Editing a nanobody against a FeoA domain protein

The target is a FeoA domain-containing protein from Thermodesulforhabdus norvegica.

Target sequence: MLMKDDNPKCGLFYESRGGSTSGREEVIPLSETKPGDQVRLVRLDGGRLMCARLAHMGLYPGVQVTVVSGGRGAPVIVRKGHSTISIGRGMSRKILVQKLNPS

Starting nanobody (both chains are numbered sequentially): QVQLQESGGGLVQTGGSLRLSCKASGRTDGIVAMAWSRQAPGKQREFVASIWYHAGITYYSGSVKGRFTVSRDNAKETVYLQMNDLKPEDSAVYYCAALVIERDGGKYYLTTYWGRGTQVTVSS

A model of the two together, with the target as the first chain:
Amino acid sequence: MLMKDDNPKCGLFYESRGGSTSGREEVIPLSETKPGDQVRLVRLDGGRLMCARLAHMGLYPGVQVTVVSGGRGAPVIVRKGHSTISIGRGMSRKILVQKLNPS
Amino acid sequence: QVQLQESGGGLVQTGGSLRLSCKASGRTDGIVAMAWSRQAPGKQREFVASIWYHAGITYYSGSVKGRFTVSRDNAKETVYLQMNDLKPEDSAVYYCAALVIERDGGKYYLTTYWGRGTQVTVSS
Repeated sequence: MLMKDDNPKCGLFYESRGGSTSGREEVIPLSETKPGDQVRLVRLDGGRLMCARLAHMGLYPGVQVTVVSGGRGAPVIVRKGHSTISIGRGMSRKILVQKLNPS
Repeated sequence: QVQLQESGGGLVQTGGSLRLSCKASGRTDGIVAMAWSRQAPGKQREFVASIWYHAGITYYSGSVKGRFTVSRDNAKETVYLQMNDLKPEDSAVYYCAALVIERDGGKYYLTTYWGRGTQVTVSS
């Protein structure tokens, strides 16, 4: 599978902090996000099969997505570029994300 | 807490190469990514490259892609930045950063730690 460089161009640390700031942002499971959230994947707590399936869909640590729908036990639907991806509740609990926009 | 120590900076001629190192120490088990940023005088700090620990995925800014390579030595808790084909515009203080997941009060938080930086000067 070829890695595409189509993610947002702003650097992970460039957007997060200047050199003098030590900020602290809550990391939550993808299952606890809300529609409209912009998030970055930071850790996948699943086994190799889950991580491989997600990577095949372009979902791996560092990737930014927008949450389209989800919550309250429903599958979480995210958008990466022009693609939408549906993630079941069990899997979404094992994907840790950083919120990129205040909510 | 995580402490970061950069090394390997210096003076180099245009077209030359340098390898920067960043050694992480302290409570390193929560590190999810390490990154390099740089800051030239009078400019904002800008992203250079990052490496994410779980899958080894790397990201590069457009200005360094193809010339710089970030890599990791797990045994030494060290991340490297190999900088090739250096140009005068690459002159800056290079900072290492670590993104760390930390648990506090039953919740997880993402904290960024920064090193003190190492100077890279590329002469024309």

All structures here are predicted, and every verdict on binding is computed from their interfaces rather than measured.

1. The first candidate carries H54Q and Y59S in the binder's CDR2 and is predicted to boost binding. Histidine only grazes target L44 and P61, whereas the more flexible glutamine rests against both and hydrogen-bonds to the L44 backbone. That gain may outweigh the loss of tyrosine's bond to the target P61 backbone, although the pose also shifts. This becomes the working design.

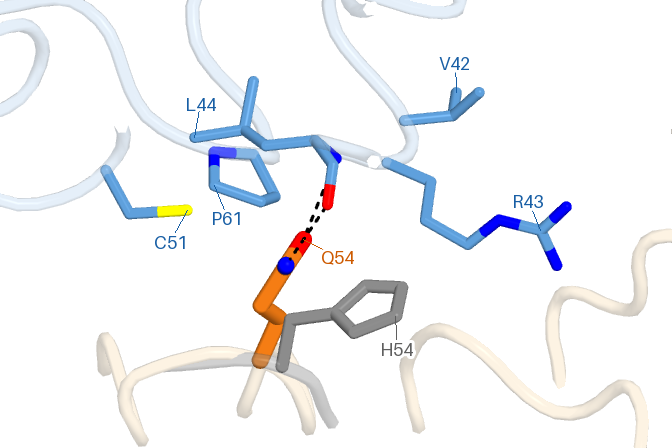
H54Q near target L44 and P61, with the old side chain gray, the new one orange and target residues blue. Throughout, dashed lines are the polar contacts of just the one model drawn; the description keeps to bonds found in a majority of the models.

2. Y108D and Y109G, in CDR3, are predicted to be strongly deleterious. In the working design, Y108 pairs backbone to backbone with target V27, and Y109 lies across target R24, E25 and E26. The candidate has no reliable pose, perhaps because removing both rings strips away too much contact surface. Both edits are dropped.

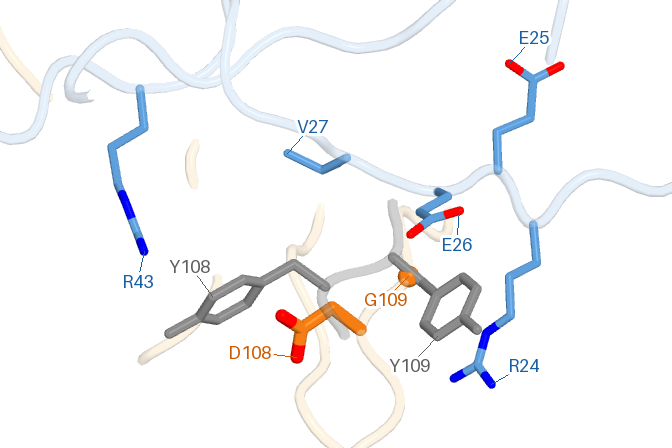
Y108D and Y109G, overlaid on the earlier pose, beside target R24 to V27.

3. With S59Y and Y108T, the nanobody is more likely to bind, by the model. Serine makes no lasting contact, while the restored tyrosine touches target C10, Y60 and G62 and hydrogen-bonds to the backbone of P61 and V63. Threonine keeps both the backbone bond and the packing with target V27, so a ring appears unnecessary at 108. Both edits enter the working design.

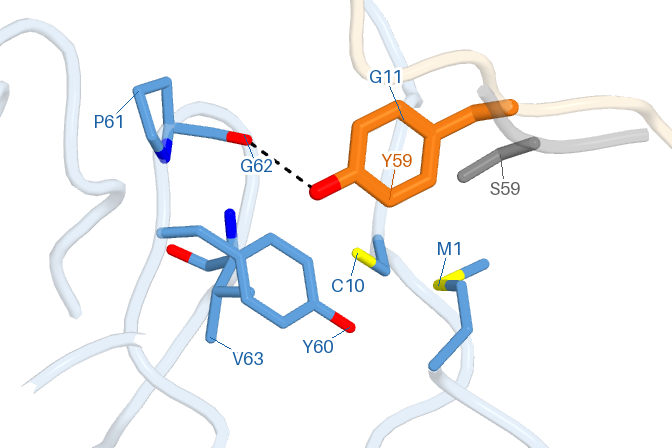
S59Y among target C10, Y60, P61, G62 and V63.

4. Combining D104W and L110R in CDR3 is predicted to diminish binding. Tryptophan lies against target R24 but cannot form aspartate's salt bridge. Arginine keeps leucine's backbone bond to target E25 and adds a hydrogen bond to Q98. The lost charge pair is a plausible cost, though the edits are not tested separately. Neither is kept.

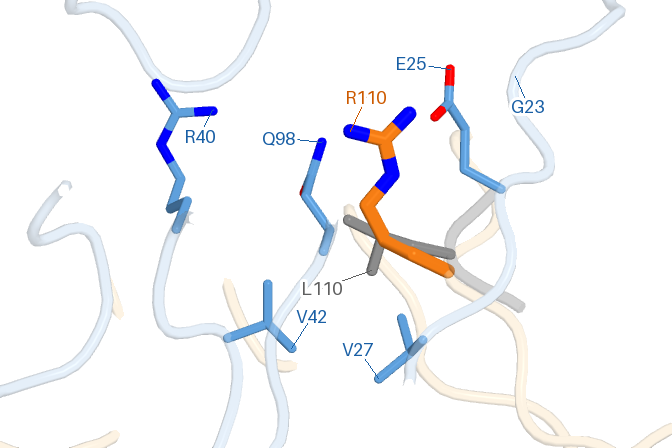
L110R near target E25, V27 and Q98.

5. The candidate with W52A in CDR2 and K107Y in CDR3 is far inferior by the score and cannot be placed with confidence. Binder W52 spans target R40, V42, P61 and G62, a surface that alanine's methyl group cannot cover. K107 only brushes target E26, making the missing tryptophan the likelier cause. The working design stands.

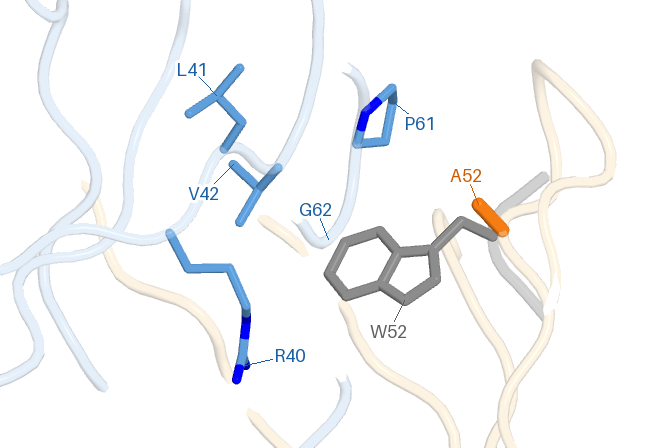
W52A, overlaid on the earlier pose, facing target R40, V42, P61 and G62.

6. Y59R with L110Y makes binding much less likely, by the model, and leaves the pose uncertain. The first edit removes the tyrosine bonded to the backbone of target P61 and V63. The second puts a bulky ring where leucine meets target Q98, possibly disturbing the backbone pairing with E25. Both are discarded.

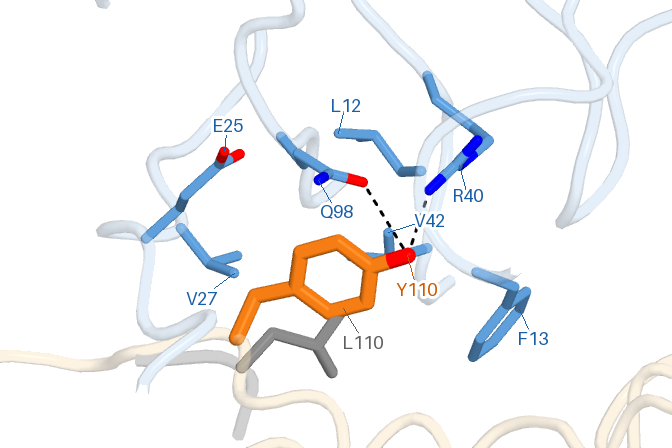
L110Y near target F13, E25, V27 and Q98.

7. Edits in all three loops, A33I, I57N and L99G, are together predicted to be beneficial. Isoleucine reaches the hydrophobic target residues L12 and F13, where alanine had no steady partner. Asparagine preserves contact with target Y60, and its amide adds a hydrogen bond to the P61 backbone as binder Y59 loses its own. Glycine replaces a leucine that hardly reached the target and may make room for the shifted pose, in which binder W52 also meets target F13. All three join the working design.

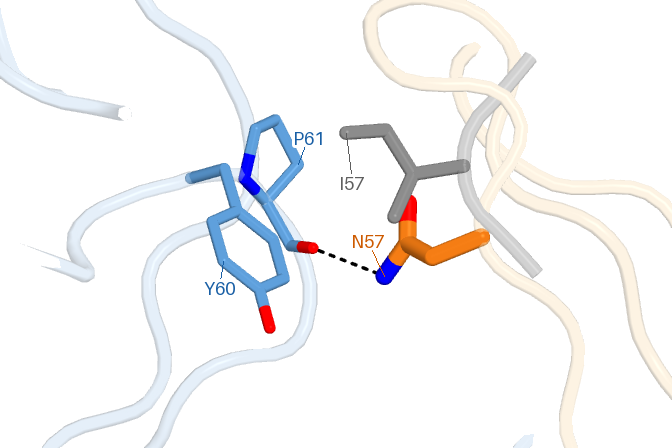
I57N beside target Y60 and P61.

8. W52Y and Q54F are predicted to diminish binding sharply. Tyrosine hydrogen-bonds to the target G62 backbone but loses tryptophan's contacts with F13, R40 and V42. Phenylalanine lies against target R43 and has no polar group to maintain glutamine's bond to L44. Both losses probably matter, and the candidate is set aside.

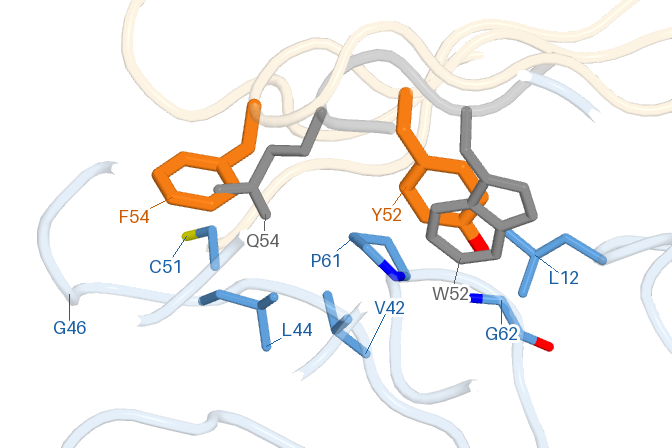
W52Y and Q54F near target V42, L44, P61 and G62.

9. The pair T108I and Y109L is inferior by the score. Isoleucine retains the contacts with target V27 and adds L96. Leucine, however, touches only target E26, where tyrosine also covered R24 and E25, and binder D104 no longer packs against R24. The shrinking contact around that arginine may explain the result. The working design is unchanged.

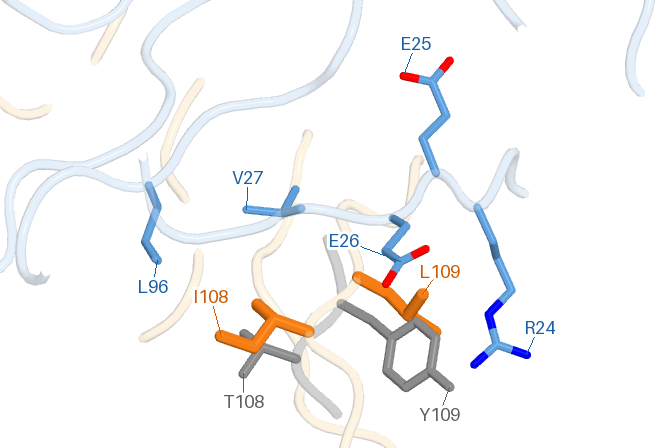
T108I and Y109L along target R24 to V27, with L96 nearby.

10. A candidate bearing Q54I, N57V and T108L is far less likely to bind, by the model. Leucine reproduces threonine's contacts with target V27, but the CDR2 edits remove the side-chain hydrogen bonds to the backbone of target L44 and P61. I54 barely reaches its neighbors, although V57 still meets target Y60. Exposed backbone here seems to favor polar partners. None of the edits is retained.

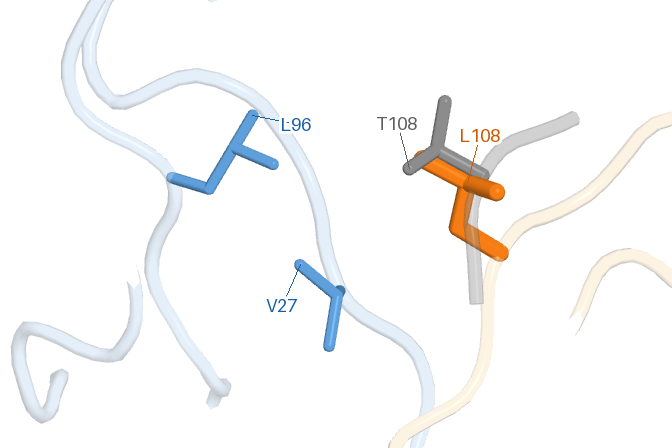
T108L beside target V27 and L96.

11. G99L and L110I are predicted to be highly deleterious. Leucine at 99 reaches target F13, while position 110 leaves F13 for V27 and V42, keeping its backbone bond to E25. As the pose shifts, binder I33 and T112 lose target L12. The extra bulk may disturb an already close fit, and both edits are rejected.

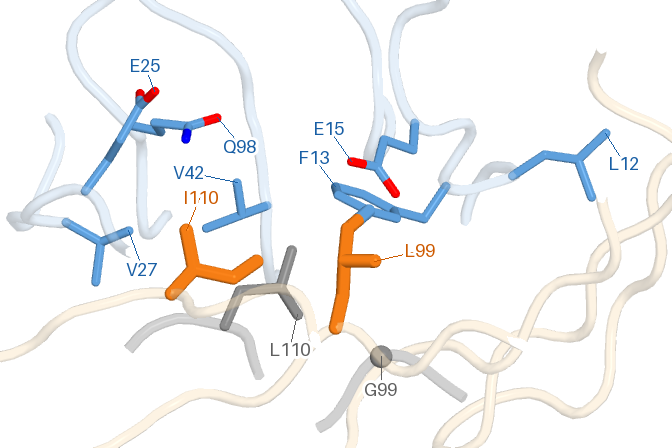
L110I and G99L around target L12, F13, V27 and V42.

12. Together, W52F, Q54I and T108L are predicted to diminish binding greatly. Phenylalanine holds target P61 and G62 but not F13, R40 or V42. Isoleucine touches target R43 and forfeits glutamine's bond to L44. Position 108 keeps its contacts with target V27, which points to CDR2 as the probable source of the loss. The working design stays.

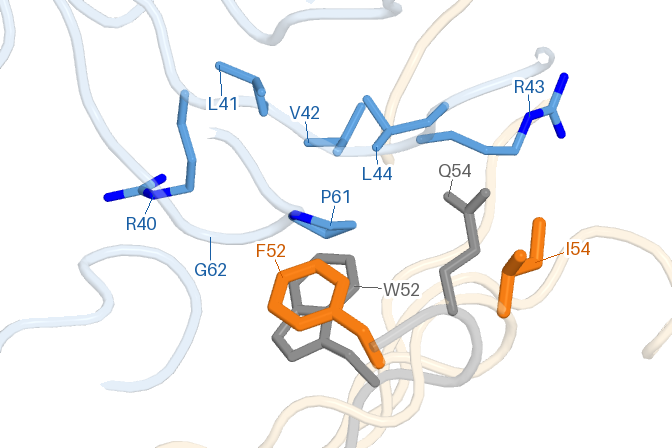
W52F and Q54I near target R40, V42, R43, L44 and P61.

13. N57F paired with D104Q is much inferior by the score. Phenylalanine still meets target Y60 but cannot hydrogen-bond to the P61 backbone. Glutamine reduces the salt bridge with target R24 to a hydrogen bond from a neutral group. Each edit thus gives up a specific polar interaction, and either could be responsible. Neither goes forward.

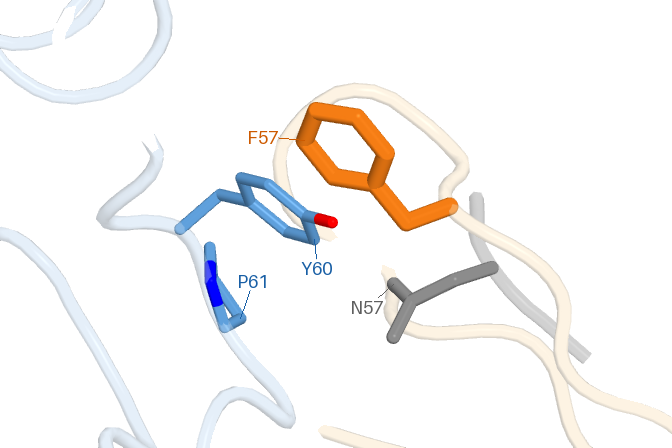
N57F next to target Y60 and P61.

14. A97V and T108S are predicted to be neutral. Valine contacts target F13 and Y14, where alanine only skimmed L12, but binder F47 and W52 lose F13 as the pose moves. Serine gives up packing against target V27 while keeping the backbone bond. Gains and losses appear to cancel, so the working design is retained.

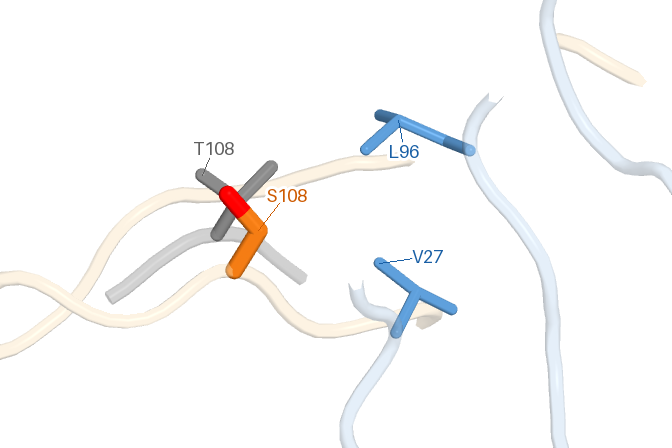
T108S near target V27 and L96.

15. With I33A and W52F, the nanobody is less likely to bind, by the model. Alanine keeps target F13 but loses L12, and phenylalanine again covers only target P61 and G62. The penalty is milder than for candidate 12, which shares W52F but also replaces binder Q54. That comparison is consistent with a contribution from the glutamine, though other edits differ too. The candidate is dropped.

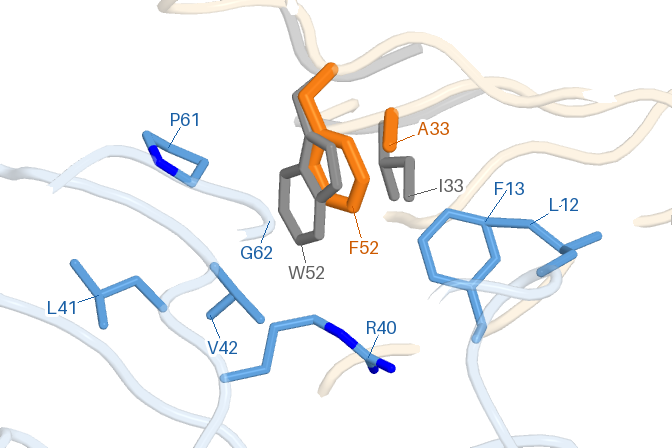
W52F and I33A near target L12, F13, V42, P61 and G62.

16. W52M and L110R are predicted to diminish binding severely. Methionine abandons tryptophan's entire patch and touches only target G11, while binder N57 loses target Y60 and P61. Arginine keeps the backbone bond to target E25 but exchanges F13 for V42. A flexible chain seems a poor substitute for the broad ring at 52. Neither edit is adopted.

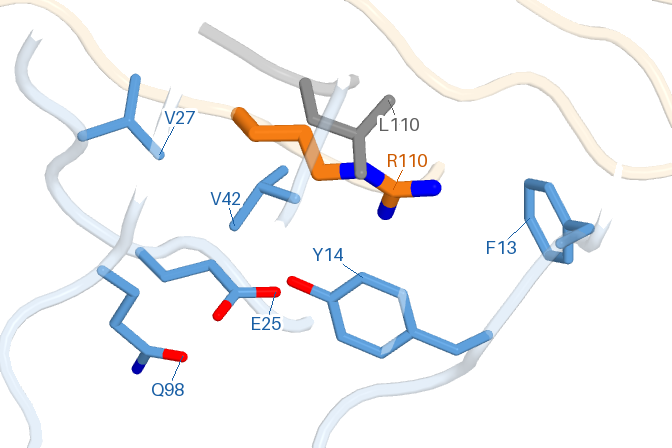
L110R near target F13, E25, V27 and V42.

17. The score does not distinguish the candidate with S50N and T112S from the working design. Binder position 50 is at the edge of contact either way. Serine at 112 loses threonine's packing against target L12 and G23 and its backbone bond to G23, so the contacts do not explain the absence of a penalty. The edits are not kept.

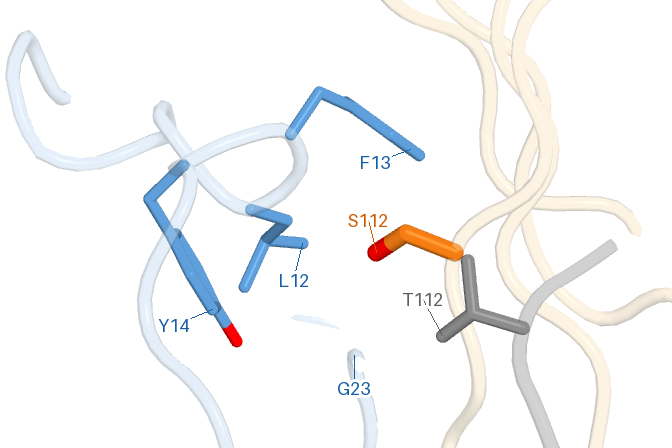
T112S beside target L12, F13, Y14 and G23.

18. Introducing two aspartates, G99D and L110D, is predicted to be strongly deleterious. Both form salt bridges with target R43, but they bring charge close to hydrophobic target residues, F13 for D99 and V27 and V42 for D110. Binder I33 loses target L12, and binder W52 loses target F13 and R40. Stripping water from the carboxylates probably costs more than the bridges return. The working design remains.

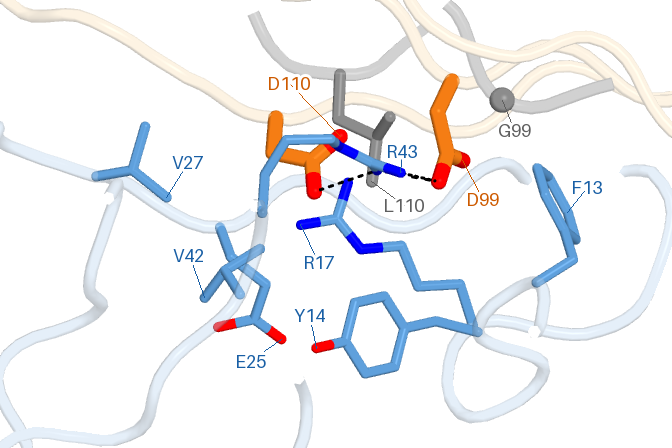
L110D and G99D near target F13, V27, V42 and R43.

19. A35W, Y109K and L110M give a candidate that is far less likely to bind, by the model, with no dependable pose. Tryptophan may not fit where alanine meets target L12. Lysine removes the ring lying along target R24 to E26, and methionine replaces the leucine against target F13. The individual effects cannot be separated, and all three edits are discarded.

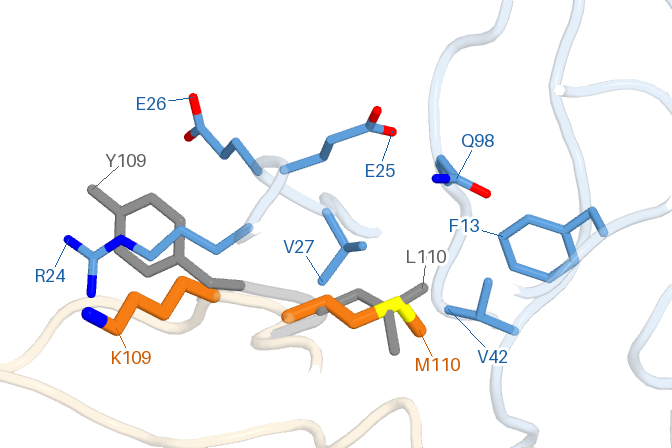
L110M and Y109K, overlaid on the earlier pose, near target F13 and R24 to V27.

The best design overall is candidate 7, which differs from the start by A33I, H54Q, I57N, L99G and Y108T. It is far superior to the starting nanobody by the score, and its interface is predicted with confidence.

Final sequence: QVQLQESGGGLVQTGGSLRLSCKASGRTDGIVIMAWSRQAPGKQREFVASIWYQAGNTYYSGSVKGRFTVSRDNAKETVYLQMNDLKPEDSAVYYCAAGVIERDGGKTYLTTYWGRGTQVTVSS

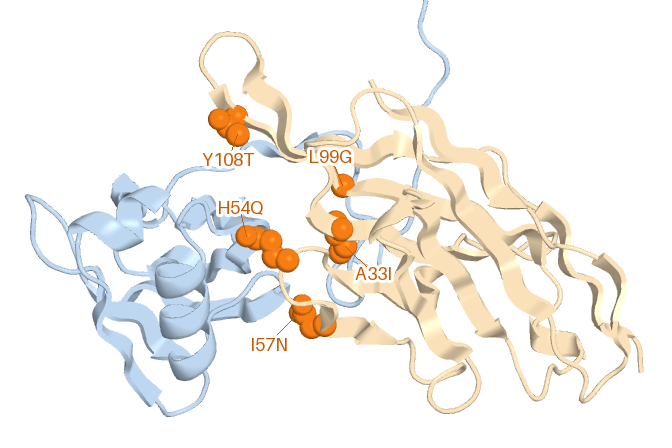
The final complex, with the target pale blue, the binder pale orange and the side chains that differ from the start as orange spheres.

Because the edits come in groups, the advice for each position is an inference. In CDR2, the predictions favor tryptophan at 52 to span target F13, R40, V42, P61 and G62, flanked by amides at 54 and 57 that hydrogen-bond to the backbone of target L44 and P61. Around target L12 and F13, they favor hydrophobic contact from binder I33, F47 and L110, with small residues at 35 and 99.

In CDR3, they favor backbone pairing from 108 and 110 to target V27 and E25, tyrosine at 109 along target R24 to E26, and aspartate at 104 opposite R24. A small threonine or serine appears sufficient at 108, and binder positions 50, 97 and 112 seem to tolerate modest changes. The predictions argue against shrinking binder W52 or Y109, making 54 or 57 hydrophobic, removing the charge at 104, and putting bulk or charge into the hydrophobic region around 99 and 110, even where a new salt bridge can form.